The binder covered an acidic face of a DUF4259 domain-containing protein from Bacillota. Helices lined with aspartate and glutamate formed much of this surface, with hydrophobic side chains exposed among them and on the neighbouring loops.

Target sequence: MGAWGIKALERDEGLDVLDILKNEYVPEHPVMDLGEMIELMKEEVMLGADFSQIDFLFDNTAMALAELYFQWKDNGKLDYDYEEAIWDKVTGFTASKEALAFLLRQLTDIKNEVPDEDGIREIVDLWKNEDSGEIAPVWSEHLDWLIKRLISEQEA

Starting binder, a 73-residue minibinder: GVLERPKFVKKELKFLLEFMDKRTKIMERLAKSNPKRRERYERMIERYAAREERMRALLEELREEIRELEERQ

Here is the predicted structure of the unmutated complex.
């Protein structure tokens, strides 16, 4: 059950991202490309067409893609592994500056709580304590880490 | 306190149930308008239904837990 994890990939919605990649992308792309994956997620309605389309799912997908990329960068492999040998076939993972900028923009919008039509950012609101209004620190620190990593990677 | 975590989880479950209902309606519409991807959208609908069933069961268990904790407070 992934709905309670701090990481976007630990939620059911993150597992859906992995399922789409496993079935629709990885078999024909042993070198993964972040830009191609972003476009696939837009086609699958897992990401919005642009940043003005704000939705919990789109934000979780953006975080999930960042998590996936940095797992590769840190470990040289993808290890979602108790089920699937397909991730062992991934031999590379590339990202253009444009793809990194897309994720950085969306995650920065999450951090800044850029509001939807109802005046909220649903993924942030989900992690707020109802009484204090405080965002759960373990989650916000994870978001900050992803943003920091994206900035560093884009500057490399 | 002892009620903070269960109440946080309850909020999350309620949000996710509403989210999956909305998403199911979107997938149903897409299945009708995009026949080449209909089977994929129908599988997503089935997954959402299964998740909703599990989350409703968890929500019911959690409501009982909160009631019991409140009686002890």

The binder's first helix ran from the target's Trp4, Leu126 and Trp127, past Phe56 and Leu57, to Val45. Its second helix presented arginines to the target's Asp12, Asp16, Asp19, Glu24 and Glu44. None of these binders was made or assayed, and every structure and outcome was computed. All changes were to the binder, and each trial was compared with the parent sequence, the best design up to that point.

## Trial 1: positions 16 and 30

With p.Leu16Tyr and p.Leu30Phe, the modelled interface deteriorated sharply. In the first helix, Leu16 had rested against the target's Phe56 and Leu30 against its Val45. The variant could not be placed reliably. Either larger ring might have crowded its site, but their effects could not be separated.

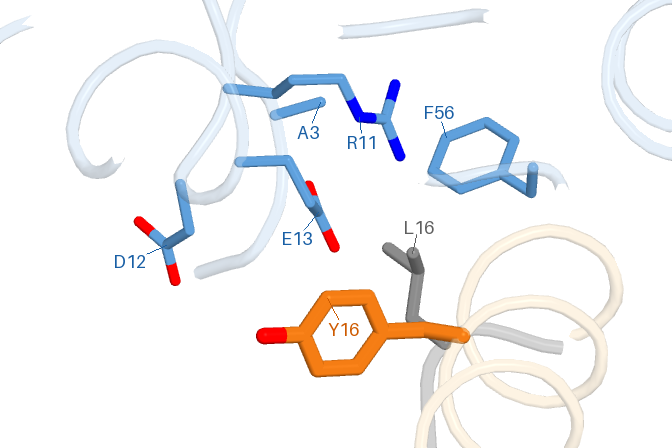
The p.Leu16Tyr change near target Asp12, Glu13 and Phe56, with the old side chain gray, the new one orange and target residues blue. Only one of the repeated predictions is pictured each time, with dashes for its possible hydrogen bonds; the description keeps to bonds found in a majority of the models.

## Trial 2: position 8

The single change p.Phe8Leu caused a large deterioration in the modelled interface. Phe8, early in the first helix, had lain against the target's Trp127, and no dependable binding arrangement emerged with leucine. Although still hydrophobic, leucine probably lacked the reach and flat face that suited a tryptophan neighbour.

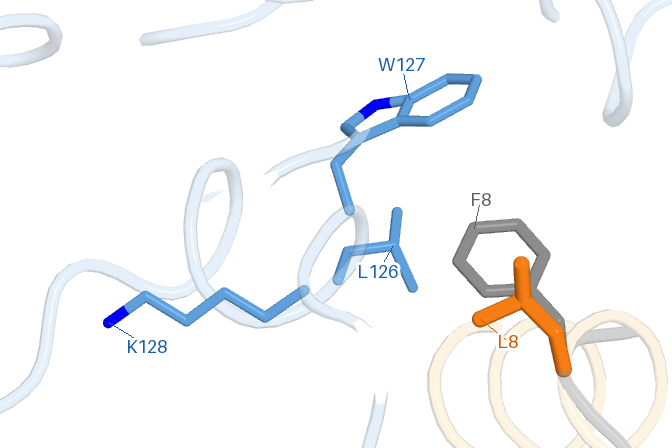
The p.Phe8Leu change, overlaid on the parent complex, beside target Leu126 and Trp127.

## Trial 3: position 11

After p.Lys11Tyr, the modelled interface was far poorer. Lys11 had hydrogen-bonded to the backbone of target Asp125 and Lys128 while touching Leu126 and Glu130. The variant's position was uncertain. A rigid, neutral ring presumably could not replace a flexible, positive side chain among these carbonyls and acids.

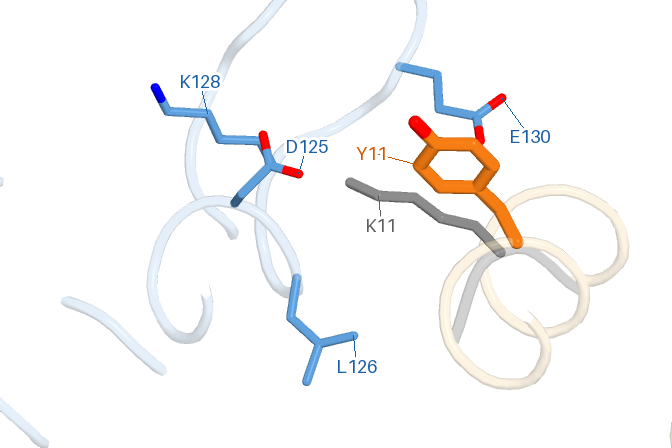
The p.Lys11Tyr change, overlaid on the parent complex, near target Asp125, Lys128 and Glu130.

## Trial 4: positions 30 and 40

Combining p.Leu30Gly with p.Arg40Asn improved the modelled interface, and both were carried forward. Glycine gave up Leu30's contact with target Val45. In the second helix, Arg40's salt bridges to target Glu24 and Glu44 gave way to a hydrogen bond from Asn40 to Glu24, while binder Arg37 gained packing against target Glu43. These mostly subtractive effects did not readily explain the gain.

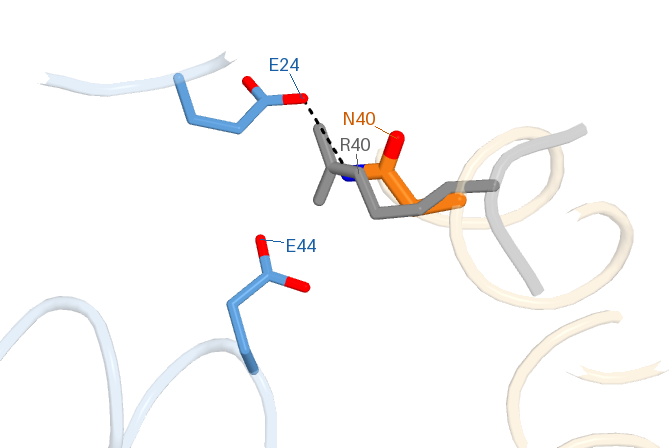
The p.Arg40Asn change beside target Glu24 and Glu44.

## Trial 5: position 23

The modelled interface deteriorated greatly with p.Arg23Trp. Arg23, in the first helix, had donated a hydrogen bond to the backbone of target Val45 and leaned on Leu57. The variant found no convincing placement, perhaps because the broad indole could not fit where a slender chain had passed.

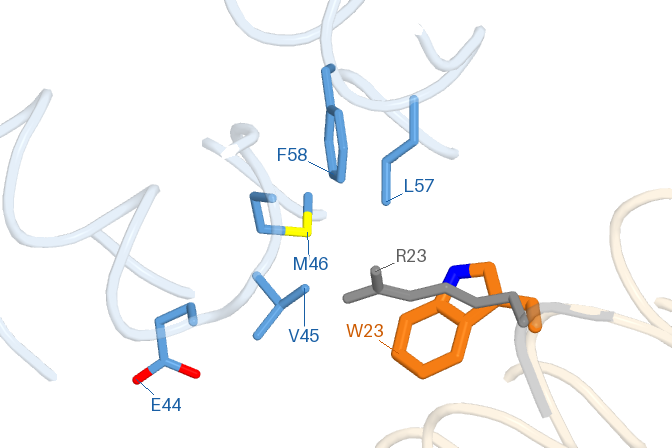
The p.Arg23Trp change, overlaid on the parent complex, near target Val45, Met46 and Leu57.

## Trial 6: position 16

Made alone, p.Leu16Tyr improved the modelled interface and entered the parent sequence. Whereas leucine had touched target Phe56, tyrosine lay against Asp12, Glu13 and Leu57 and hydrogen-bonded to Asp16. The binder shifted, bringing its Phe8 onto target Leu126. A ring tipped with a hydroxyl apparently suited this boundary between hydrophobic and acidic surface. The loss in trial 1 therefore probably reflected Phe30 or the different background.

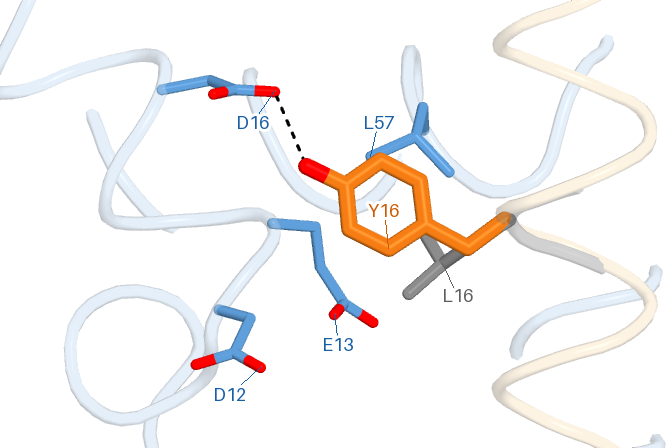
The p.Leu16Tyr change among target Asp12, Glu13, Asp16 and Leu57, with the old binder overlaid on the new complex.

## Trial 7: positions 4, 15, 19 and 23

Together, p.Glu4Ala, p.Phe15Tyr, p.Phe19Ser and p.Arg23Ala left the modelled interface essentially unchanged, and none was kept. Tyr15 preserved packing on target Phe56, Glu122 and Leu126 and added a hydrogen bond to Asp125. Ser19 surrendered contact with target Met46 and Phe58 but hydrogen-bonded to Asp55 and the Leu57 backbone. Ala23 lost arginine's bonds to target Glu44, and Ala4 only grazed target Trp4. Gains and losses may have cancelled.

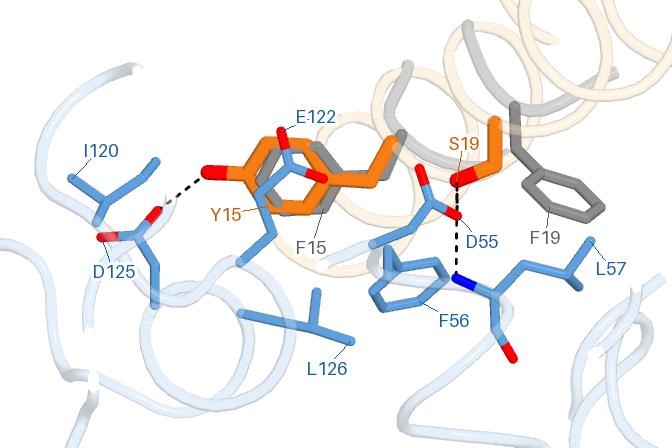
The p.Phe15Tyr and p.Phe19Ser changes near target Asp55, Phe56, Leu57 and Asp125.

## Trial 8: position 27

Introducing p.Met27Leu made the modelled interface deteriorate. Late in the first helix, leucine packed against target Val45, which methionine had only brushed. However, the binder moved, and its Glu4 and Arg5 left target Trp4 while its Lys7 lost a salt bridge to target Glu130. In this background, closer contact at one end may have cost more at the other.

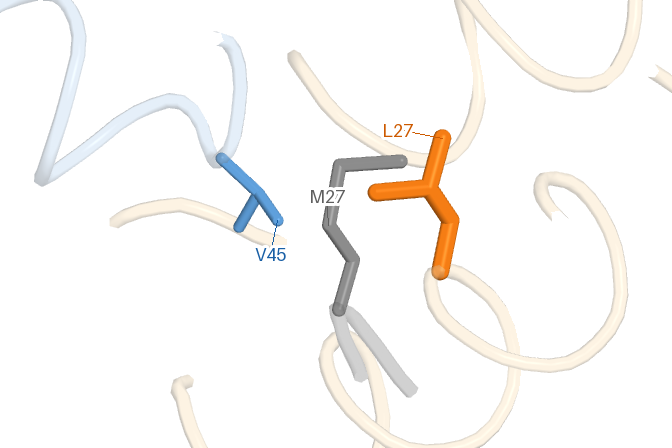
The p.Met27Leu change beside target Val45.

## Trial 9: positions 15 and 40

Pairing p.Phe15Met with p.Asn40Gln led to a severe deterioration of the modelled interface, with no trustworthy placement. Phe15 had sat against target Phe56, Glu122 and Leu126, whereas Asn40 had scarcely reached target Glu24 and Glu44. Loss of the well-packed ring was the likelier cause, although neither change was tried alone.

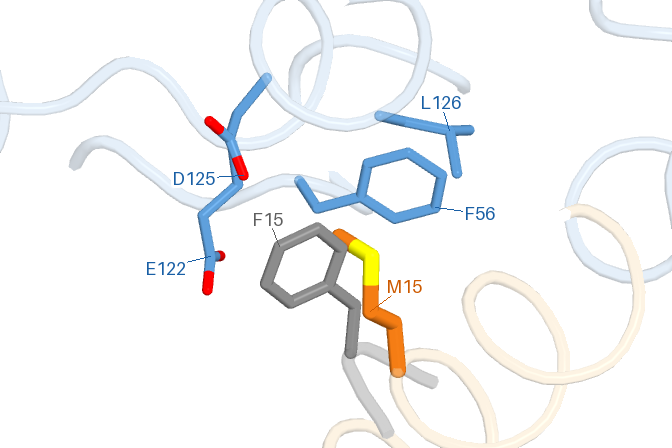
The p.Phe15Met change among target Phe56, Glu122 and Leu126.

## Trial 10: positions 15, 19, 51 and 55

The modelled interface improved with p.Phe15Tyr, p.Phe19Ser, p.Arg51Trp and p.Met55Arg, and all four joined the parent sequence. Tyr15 and Ser19 again hydrogen-bonded to target Asp125 and Asp55, respectively. In the second helix, Trp51 exchanged a salt bridge to target Asp16 for packing across Asp16, Asp19 and Ile20. Arg55 took over that salt bridge and bonded to the backbone of target Asp12, which methionine had hardly touched. The binder also shifted, and no single change could be credited.

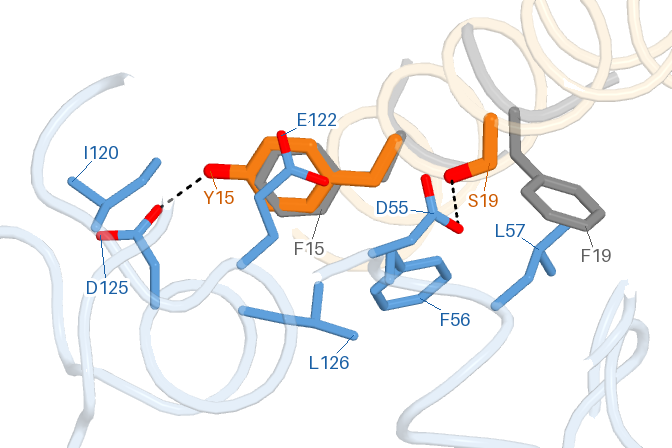
The p.Phe15Tyr and p.Phe19Ser changes with target Asp55, Leu57, Asp125 and Leu126.

## Trial 11: positions 12, 20, 23 and 51

When p.Glu12Asp, p.Met20Leu, p.Arg23Met and p.Trp51Phe were combined, the modelled interface deteriorated heavily and the binder's placement became unreliable. Binder Glu12 had formed a salt bridge with target Arg11, Met20 had touched target Leu57, Arg23 had bonded to the target backbone at Glu44 and Val45, and Trp51 had covered target Ile20. Each replacement shortened a contacting side chain, so several small losses may have accumulated.

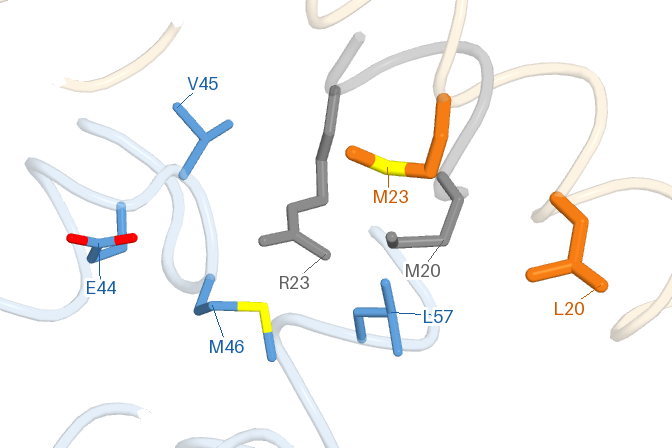
The p.Arg23Met and p.Met20Leu changes, overlaid on the parent complex, near target Glu44, Val45 and Leu57.

## Trial 12: position 27

Applied to the current parent sequence, p.Met27Leu improved the modelled interface and was retained. Both side chains packed on target Val45, so the local contact explained little. Elsewhere, binder Arg43 gained a salt bridge to target Glu44, and binder Arg47 and Tyr48 settled against target Ile20 and Met46, respectively. The contrast with trial 8 suggested that leucine's value depended on how the surrounding changes had seated the helices.

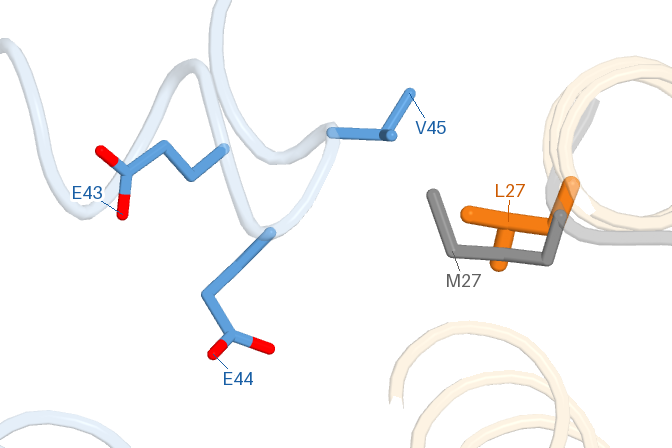
The p.Met27Leu change near target Glu43, Glu44 and Val45.

## Trial 13: position 15

A steep deterioration of the modelled interface followed p.Tyr15Trp. Tryptophan kept tyrosine's packing partners and its hydrogen bond to target Asp125. Yet the binder shifted, its Phe8 losing target Leu126 and its Lys11 losing its packing and backbone bond to target Asp125. The larger ring seemed to preserve its own contacts at its neighbours' expense.

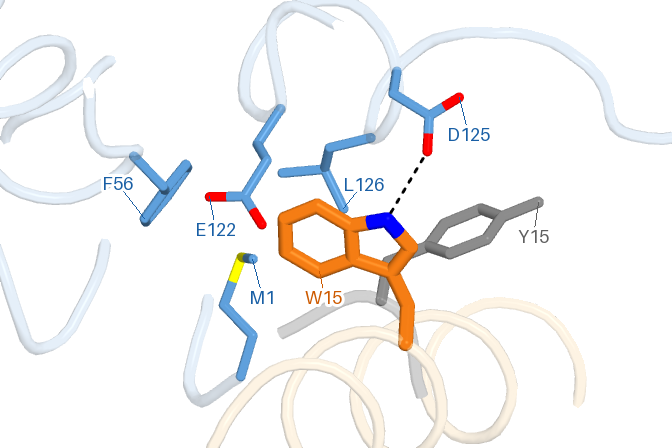
The p.Tyr15Trp change among target Phe56, Glu122, Asp125 and Leu126, with the old binder overlaid on the new complex.

## Trial 14: positions 5, 11, 18 and 22

With p.Arg5Val, p.Lys11Gln, p.Glu18Asp and p.Lys22Glu, the modelled interface became much worse, and no arrangement was credible. Arg5 had rested on target Trp4, Lys11 and Lys22 had formed salt bridges with target Asp125 and Asp55, and Glu18 had lain near the like-charged target Glu122. Stripping positive charge from a helix facing an acidic surface was a plausible collective cause.

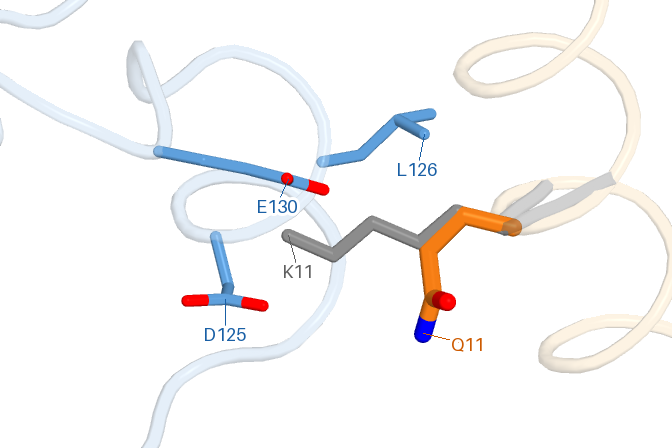
The p.Lys11Gln change, overlaid on the parent complex, near target Asp125, Leu126 and Glu130.

## Trial 15: position 11

The modelled interface held roughly steady with p.Lys11Arg, and lysine stayed. Arginine moved the salt bridge from target Asp125 to Glu130 and the backbone hydrogen bond from Asp125 to Leu126. Considered alongside the tyrosine and glutamine variants, this suggested that a flexible positive side chain mattered more than its exact partner.

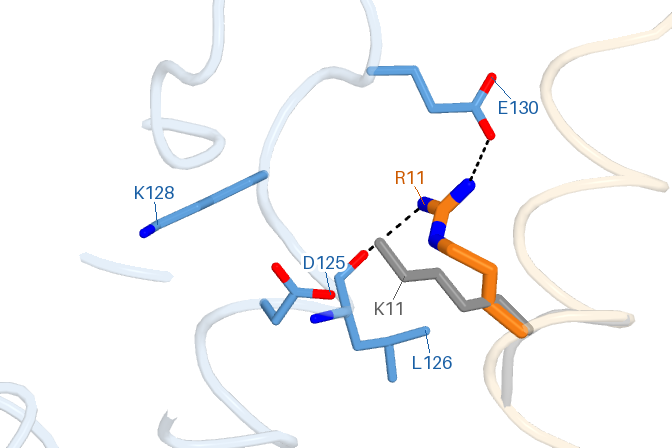
The p.Lys11Arg change beside target Asp125, Leu126 and Glu130.

## Trial 16: positions 33 and 48

The changes p.Ser33Gln and p.Tyr48Lys caused the modelled interface to deteriorate. Neither residue at position 33 engaged the target consistently. Tyr48, in the second helix, had packed on target Met46 and hydrogen-bonded to the Glu44 backbone, whereas lysine made no lasting contact. That loss was the likelier explanation, implying that positive charge could not substitute for fit.

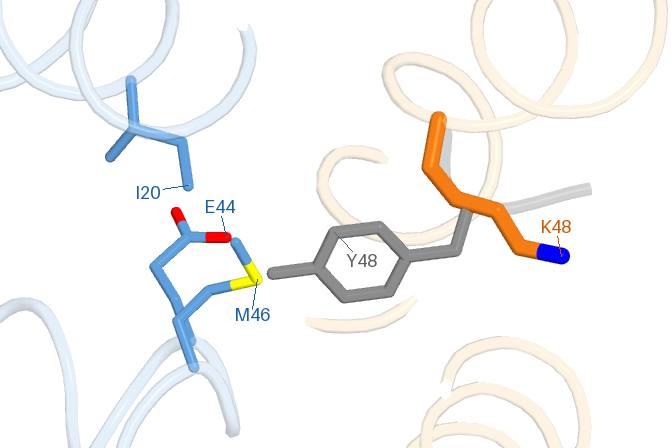
The p.Tyr48Lys change near target Ile20, Glu44 and Met46.

## Trial 17: position 51

Restoring arginine through p.Trp51Arg made little difference to the modelled interface, so tryptophan remained. Packing across target Asp16, Asp19 and Ile20 was replaced by salt bridges to those aspartates. The site apparently accepted either kind of interaction, suggesting that tryptophan alone had not produced the gain in trial 10.

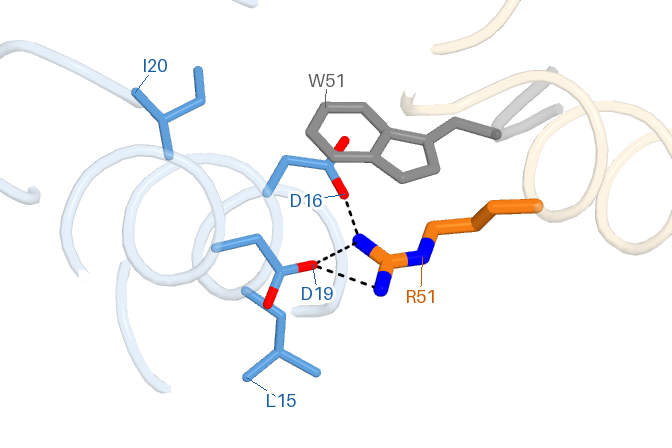
The p.Trp51Arg change beside target Asp16, Asp19 and Ile20.

## Trial 18: positions 23 and 73

After p.Arg23Leu and p.Gln73Leu, the modelled interface was about the same, and neither was adopted. Leu23 lost the hydrogen bond to the backbone of target Val45 but still packed on that residue, touching Phe58 instead of Leu57. The binder's terminal residue 73 made no persistent contact in either form. Arginine thus appeared dispensable at position 23 when a compact hydrophobic side chain replaced it.

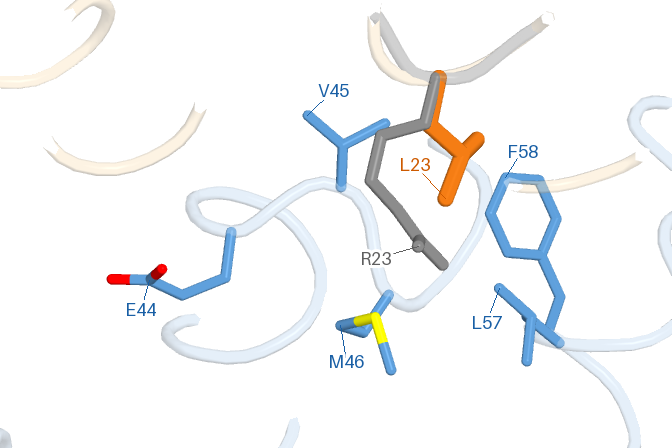
The p.Arg23Leu change near target Val45, Leu57 and Phe58.

## The resulting design

The best design came from trial 12 and carried p.Phe15Tyr, p.Leu16Tyr, p.Phe19Ser, p.Met27Leu, p.Leu30Gly, p.Arg40Asn, p.Arg51Trp and p.Met55Arg. Its interface was confidently modelled and greatly improved over that of the starting binder.

Final sequence: GVLERPKFVKKELKYYLESMDKRTKILERGAKSNPKRRENYERMIERYAAWEERRRALLEELREEIRELEERQ

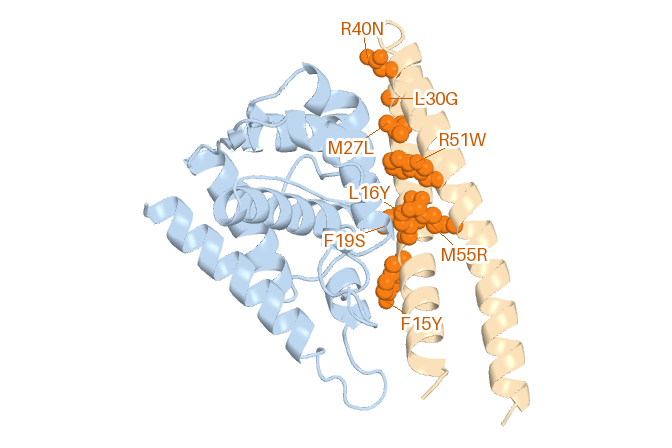
The final complex, with the target pale blue, the binder pale orange and side chains differing from the start as orange spheres.

The predictions favored aromatic rings of suitable size along the binder's first helix: Phe8 against target Trp4, Leu126 and Trp127; Tyr15 between target Phe56 and Leu126, bonded to Asp125; and Tyr16 on target Leu57, bonded to Asp16. Lysine or arginine suited binder position 11. Binder Glu12 paired with target Arg11, and Ser19 and Lys22 with target Asp55, although their individual contributions were not isolated. Leu27 suited target Val45 only in the later background.

On the second helix, the favored design placed Tyr48 against target Met46, Arg43 and Arg47 against target Glu24 and Glu44, and Arg55 against target Asp16. Position 51 accepted tryptophan or arginine. The predictions argued against leucine at binder position 8, tyrosine at 11 and tryptophan at 15 or 23. Less directly, they discouraged losing the rings at 15 and 48 or removing several positive charges from the first helix.